# Reshaping a minibinder for a STAS/SEC14 protein

The target is a STAS/SEC14 domain-containing protein from Bacteroidota, possibly one domain of a longer chain. Its site is mostly helical, combining aromatic and aliphatic side chains with polar ones, including several lysines.

Target sequence: MITQITDVPNNMVAFKADGEVTKEDFELVKTQVADLVEDTGKLNYLLFLDNSPKDFTLGAWLQDALLGISNITKWNRAAIISDSDTVIKFTDAFSKVMPGEFKGYPKAEYERAVDWVSEKTDAA

Starting binder, 68 residues: KRSFEEAAKKYDEEDVEELIRVLRRLGPRNLRRVKRPLRFWLYGFAGFPEIAELIEFILEIVEEAMAQ

Structure prediction before any mutation:
Amino acid sequence: MITQITDVPNNMVAFKADGEVTKEDFELVKTQVADLVEDTGKLNYLLFLDNSPKDFTLGAWLQDALLGISNITKWNRAAIISDSDTVIKFTDAFSKVMPGEFKGYPKAEYERAVDWVSEKTDAA
Amino acid sequence: KRSFEEAAKKYDEEDVEELIRVLRRLGPRNLRRVKRPLRFWLYGFAGFPEIAELIEFILEIVEEAMAQ
Repeated sequence: MITQITDVPNNMVAFKADGEVTKEDFELVKTQVADLVEDTGKLNYLLFLDNSPKDFTLGAWLQDALLGISNITKWNRAAIISDSDTVIKFTDAFSKVMPGEFKGYPKAEYERAVDWVSEKTDAA
Repeated sequence: KRSFEEAAKKYDEEDVEELIRVLRRLGPRNLRRVKRPLRFWLYGFAGFPEIAELIEFILEIVEEAMAQ
């Protein structure tokens, strides 16, 4: 399931993925991302992972790809929160091929990630 | 057309139609901008065959759109 994290600055969107994630879970994400991009012209995004890649259905992965592709000109700062070293390292490397900046953070550094994504700090 | 028919057996048809519409609206410059991240993503999911197959399918559509 994806739920929205609302206690964040208003120039970003944040979500938590917990357990199984389906394509239907992305309806909330798509709507909130579209609203943010309309309001600010850029996408500051945070995803808190409390699951693993296998918990996402193929339909969810397609929706995740659609989200990335649809906003290809808008990505500014994206944080992925996970205690998986593999996820963190992949996210940091993925940043090199994506527009904007992508960064992996362990769960203990969640507040640092929010500050960076919302542009309160310059250094990830 | 053939890629769409095969995808409709594995993936939701409405989602595949949306993907095609989004990719066709990007234009050549933005199609190039999505291609490199998708190839990187494919490399990262080599251990997840079904996810890798999905990413390969998306890349085929991107390459078809670029050829037109």

All structures and binding outcomes here are computed, not measured. Each variant is compared with the reference, the best design so far. Swaps are always in the binder.

## D15→Y/E18→F/L54→F

In helix 2, D15 and E18 form salt bridges with target K23 and K30 respectively; in helix 4, L54 meets target W61 and L62. What if all three become aromatic?

Prediction: The variant ranks far lower and is dropped. It cannot be placed reliably on the target, so its contacts are unknown. Lost charge pairing and added bulk are both plausible causes.

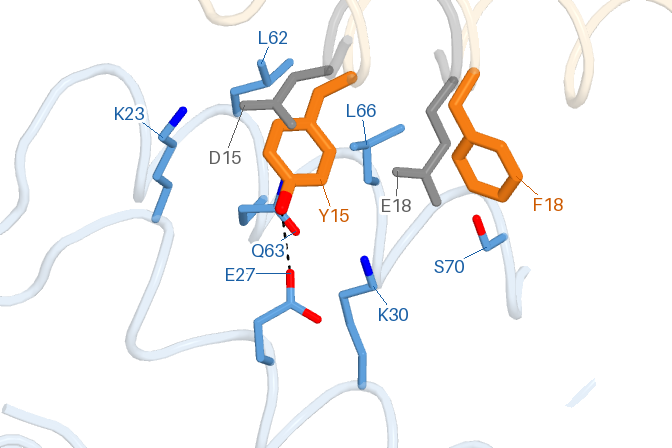
D15→Y/E18→F near target K23, K30, L62 and L66, with old side chains gray, new ones orange and target residues blue. The close-ups each come from a single predicted structure, whose polar contacts are dashed; the description keeps to bonds found in a majority of the models.

## R33→L/F40→M/G44→Y

Along helix 3, R33 grazes target I72 and T73, F40 covers target F90, A93, F94 and V97, and G44 skims target F90. How do leucine, methionine and tyrosine compare?

Prediction: The swaps are tolerated, but the reference stays. L33 meets target I72, M40 keeps phenylalanine's partners, and Y44 reaches target T86 and F90. Extra contact apparently need not bring a gain.

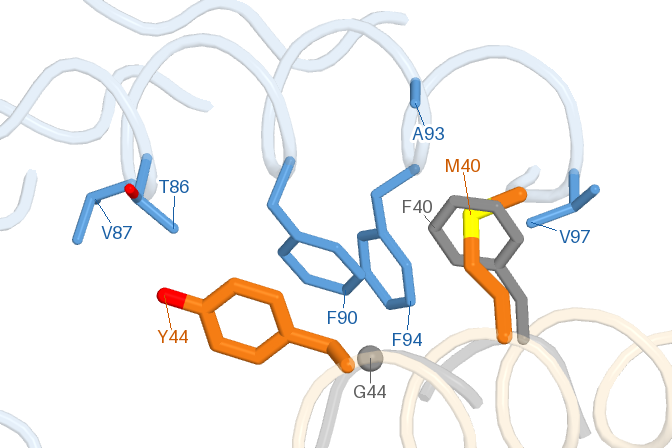
F40→M/G44→Y beside target T86, F90, F94 and V97.

## P37→A

P37, within helix 3, rests against target F94, V97 and M98. What does alanine do here?

Prediction: This swap is predicted to improve binding and enters the reference. A37 retains only target F94, while binder V22, L26 and F45 gain target I69, I72 and P53 respectively. Alanine restores the backbone hydrogen-bond donor that proline lacks, perhaps letting the helix settle better.

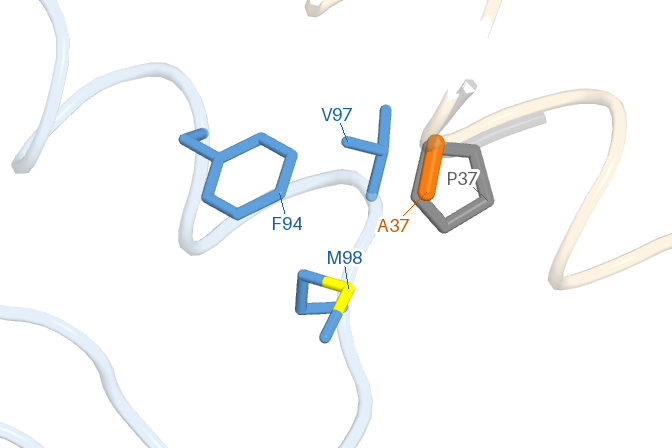
P37→A with target F94, V97 and M98.

## V22→T

V22 in helix 2 touches target I69 and S70. Does trading a methyl for a hydroxyl matter?

Prediction: The rank holds about level, and valine stays. Threonine keeps both contacts, probably because its branched shape is so similar.

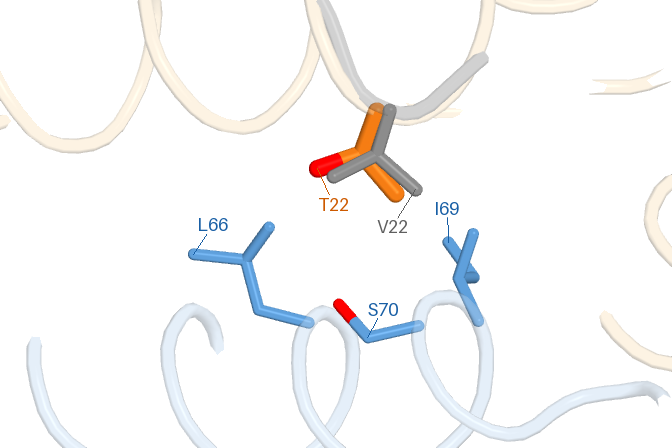
V22→T near target L66, I69 and S70.

## K10→A/D15→L/F48→Y

K10 in helix 1 has no lasting target contact. D15 pairs with target K23, touches L62 and hydrogen-bonds to Q63, while the binder's loop residue F48 meets target P53 and K54. How do alanine, leucine and tyrosine fare?

Prediction: Together they are predicted to be advantageous, and all are carried forward. L15 lies against target K23, L62 and Q63, Y48 keeps the same partners, and A10 remains off the interface. Nonpolar packing at position 15 may outweigh the lost salt bridge, though no swap is isolated.

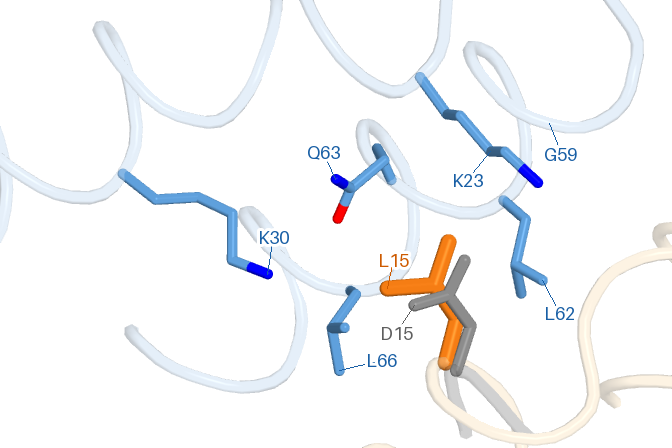
D15→L among target K23, L62 and Q63.

## L15→V/E18→K/F40→M

L15 contacts target K23, L62 and Q63, E18 pairs with target K30, and F40 covers the patch around target F90. What follows from valine, lysine and methionine?

Prediction: This is a poorer predicted binder and is set aside. V15 no longer reaches target K23, and K18 puts positive charge beside target K30. M40 keeps its partners, so repulsion and shorter reach seem the likelier causes.

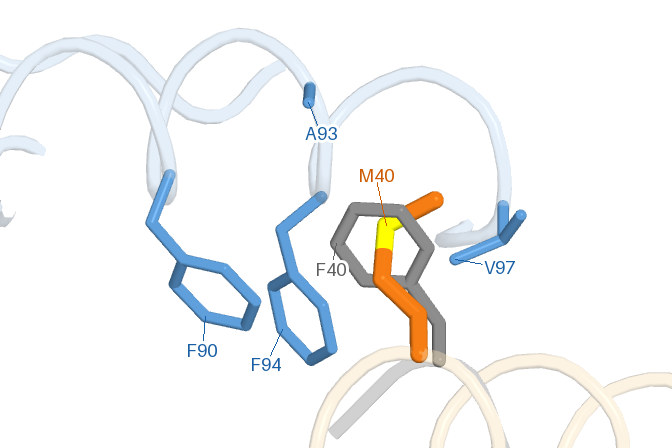
F40→M against target F90, A93, F94 and V97.

## E18→Q/R33→V/E50→D

E18 bridges to target K30, R33 brushes target I72 and V97, and E50 in helix 4 leans on target L58. What if two charges vanish and the third side chain shortens?

Prediction: Little changes, and the reference stands. Q18 hydrogen-bonds to target K30, V33 meets target I72, and D50 retains target L58. A hydrogen bond may adequately replace the salt bridge.

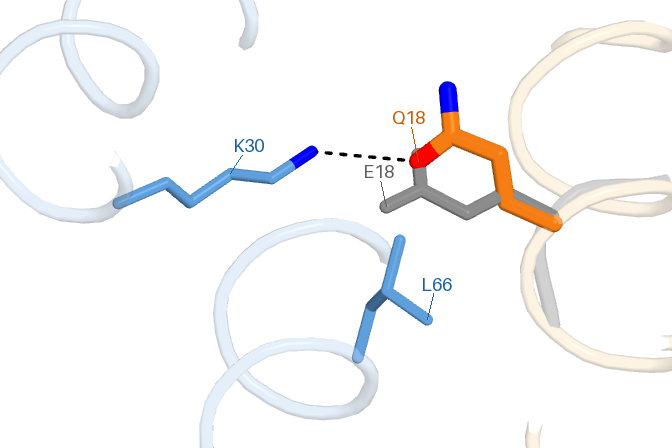
E18→Q beside target K30 and L66.

## V34→N/W41→M/I51→L

In helix 3, V34 touches target I69 and I72, and W41 sits among target W61, D64, A65 and F90. I51 in helix 4 also meets target W61. Can asparagine, methionine and leucine stand in?

Prediction: The set is predicted to impair binding severely and is discarded. N34 loses target I69, M41 shifts to target G68, I69, F94 and M98, and L51 moves to target L58. Removing the large ring and adding polarity at a nonpolar patch may both unsettle the pose.

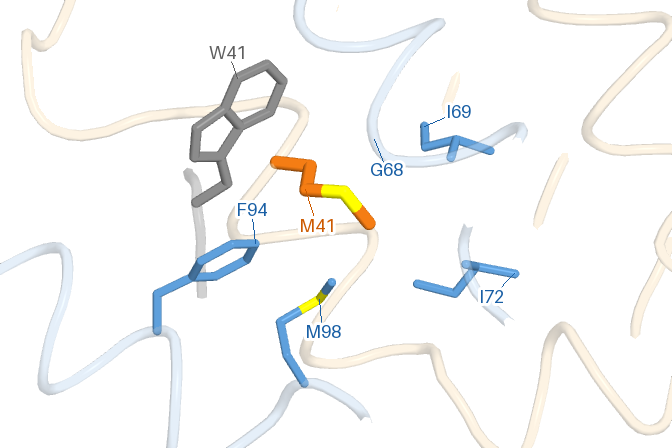
W41→M near target G68, I69, F94 and M98, with the old binder overlaid on the new pose.

## R33→L

R33 only skirts target I72 and V97. What does leucine achieve alone?

Prediction: It is tolerated without gain and is not kept. L33 contacts target I72 and P99, but this position may be too peripheral to matter.

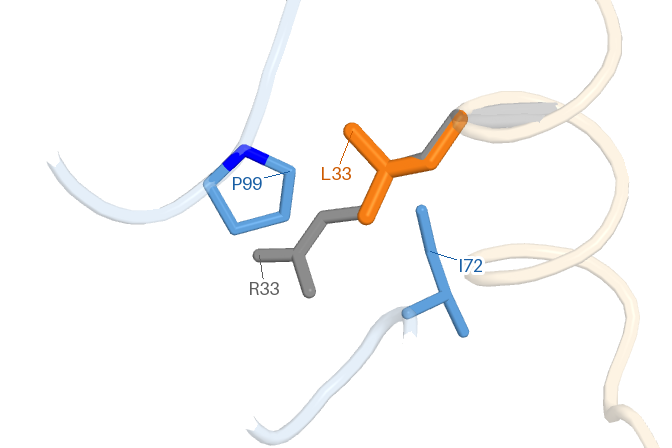
R33→L with target I72 and P99.

## F45→M

F45 in helix 3 lies against target W61. Does this contact need a ring?

Prediction: Methionine ranks about the same, so F45 remains. M45 still touches target W61, suggesting that a flexible nonpolar chain suffices.

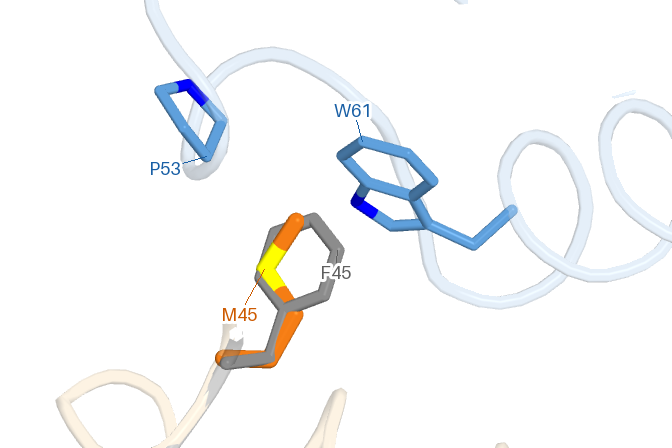
F45→M near target P53 and W61.

## E17→R/Y48→F/E50→P

E17 in helix 2 has no stable target partner, Y48 meets target P53 and K54, and E50 touches target L58. What happens with arginine, phenylalanine and proline?

Prediction: The variant ranks lower and is dropped. F48 only grazes target K54, P50 keeps target L58, and R17 stays off the interface. Phenylalanine sits well at 48 in the starting design, so proline may be distorting the neighbouring loop.

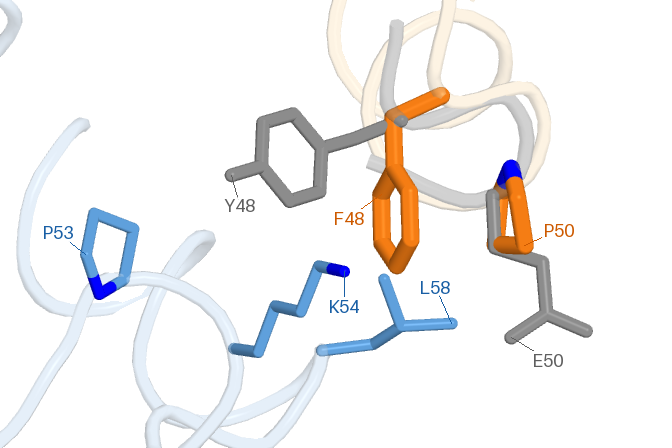
Y48→F/E50→P beside target P53, K54 and L58.

## V22→Y/L26→M/Y48→K

V22 contacts target I69 and S70, the binder's loop residue L26 meets target I72, and Y48 covers target P53 and K54. How do tyrosine, methionine and lysine fit?

Prediction: They are predicted to be damaging and are not retained. Y22 touches target L66 and S70, and M26 adds target I69, but K48 has no lasting contact. Losing the ring and placing positive charge near target K54 may be responsible.

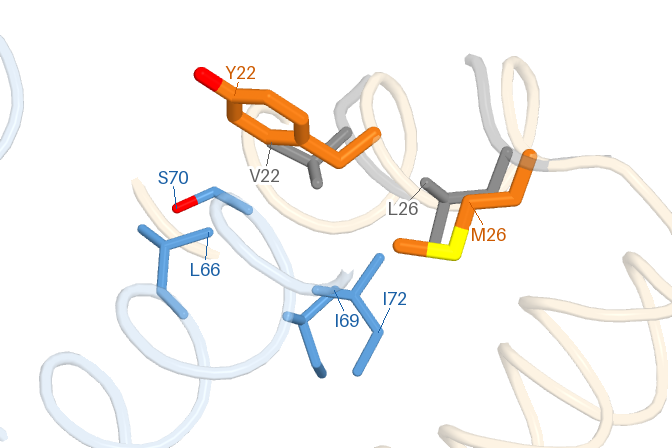
V22→Y/L26→M with target L66, I69, S70 and I72.

## Y11→R/A37→W/L54→K

Y11 in helix 1 touches target L58, A37 faces target F94, and L54 meets target L58, W61 and L62. What do two positive charges and a large ring bring?

Prediction: The result is a poorer predicted binder, leaving the reference unchanged. W37 spreads across target A65, G68, I69, I72, F94 and M98, but R11 scarcely reaches the target and K54 loses target L62. Tryptophan may shift the pose, while charges probably suit the leucine-rich patch poorly.

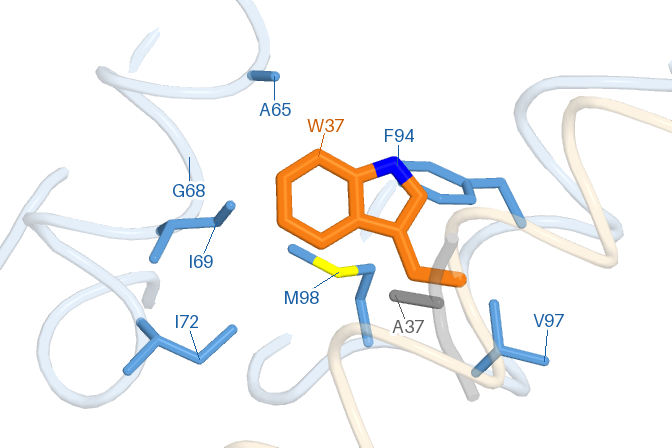
A37→W among target A65, I69, I72, F94 and M98.

## D12→Y/L26→V/V34→F

D12, in a binder loop, forms a salt bridge with target K23. L26 touches target I72, and V34 meets target I69 and I72. What comes of tyrosine, valine and phenylalanine?

Prediction: This variant ranks much lower and is discarded. Y12 lies along target K23, L58, G59 and L62, V26 adds target I69, and F34 trades target I72 for A65. The salt bridges from binder positions 12 and 18 both disappear, which may explain the fall.

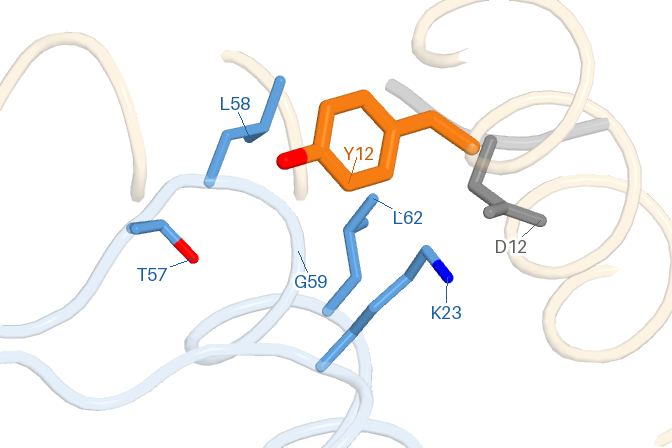
D12→Y near target K23, L58, G59 and L62.

## L19→W/V22→M/I58→L

L19 in helix 2 rests on target L66 and I69, V22 on target I69 and S70, and I58 in helix 4 on target L62. How do two larger side chains and an isomer fare?

Prediction: They are predicted to impair binding greatly, and none is kept. All three retain their partners, W19 adds target A65, and binder L26 slips from target I72 to I69. Crowding is possible, but the contacts do not explain so large a drop.

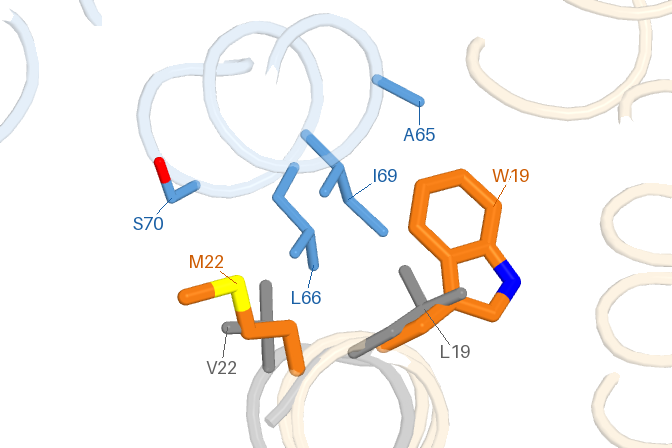
L19→W/V22→M beside target A65, L66, I69 and S70.

## E64→R

E64 in helix 4 makes no persistent target contact. Does reversing its charge matter?

Prediction: The rank is essentially unchanged, and E64 stays. R64 also lacks a target partner, the likely reason it is tolerated.

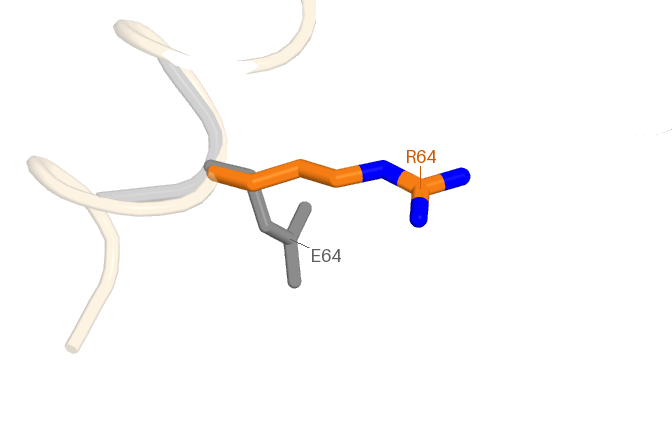
E64→R, with no target residue near enough to draw.

## What the predictions favor

The best design carries K10→A/D15→L/P37→A/F48→Y. It is a far better predicted binder than the start, with a confidently modelled interface.

Final sequence: KRSFEEAAKAYDEELVEELIRVLRRLGPRNLRRVKRALRFWLYGFAGYPEIAELIEFILEIVEEAMAQ

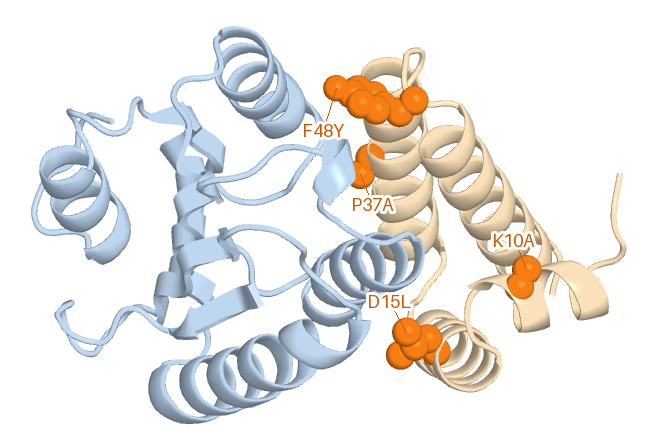
The final complex, with the target pale blue, the binder pale orange and changed side chains as orange spheres.

The predictions favor a nonpolar binder face with closely matched side-chain sizes. Binder F40 and W41 cover the region around target W61, F90 and F94, with a small alanine at binder position 37, the only gain traced to a single swap. Medium aliphatic residues at binder positions 15, 19, 26, 34, 51, 54 and 58 follow the target's surface from L58 to I72.

Around that core, the favored binder has a ring at 48 against target P53 and K54, an acid at 12 for target K23, and an acid or amide at 18 for target K30. Threonine at binder position 22, methionine at 40 or 45, and aliphatic residues at 33 appear tolerated.

The predictions discourage positive charge at binder positions 11, 18, 48 and 54, large rings at 12, 15, 18, 19, 22, 34, 37 and 54, proline at 50, asparagine at 34, and removal of W41. These cautions come from combined swaps, so individual blame remains uncertain.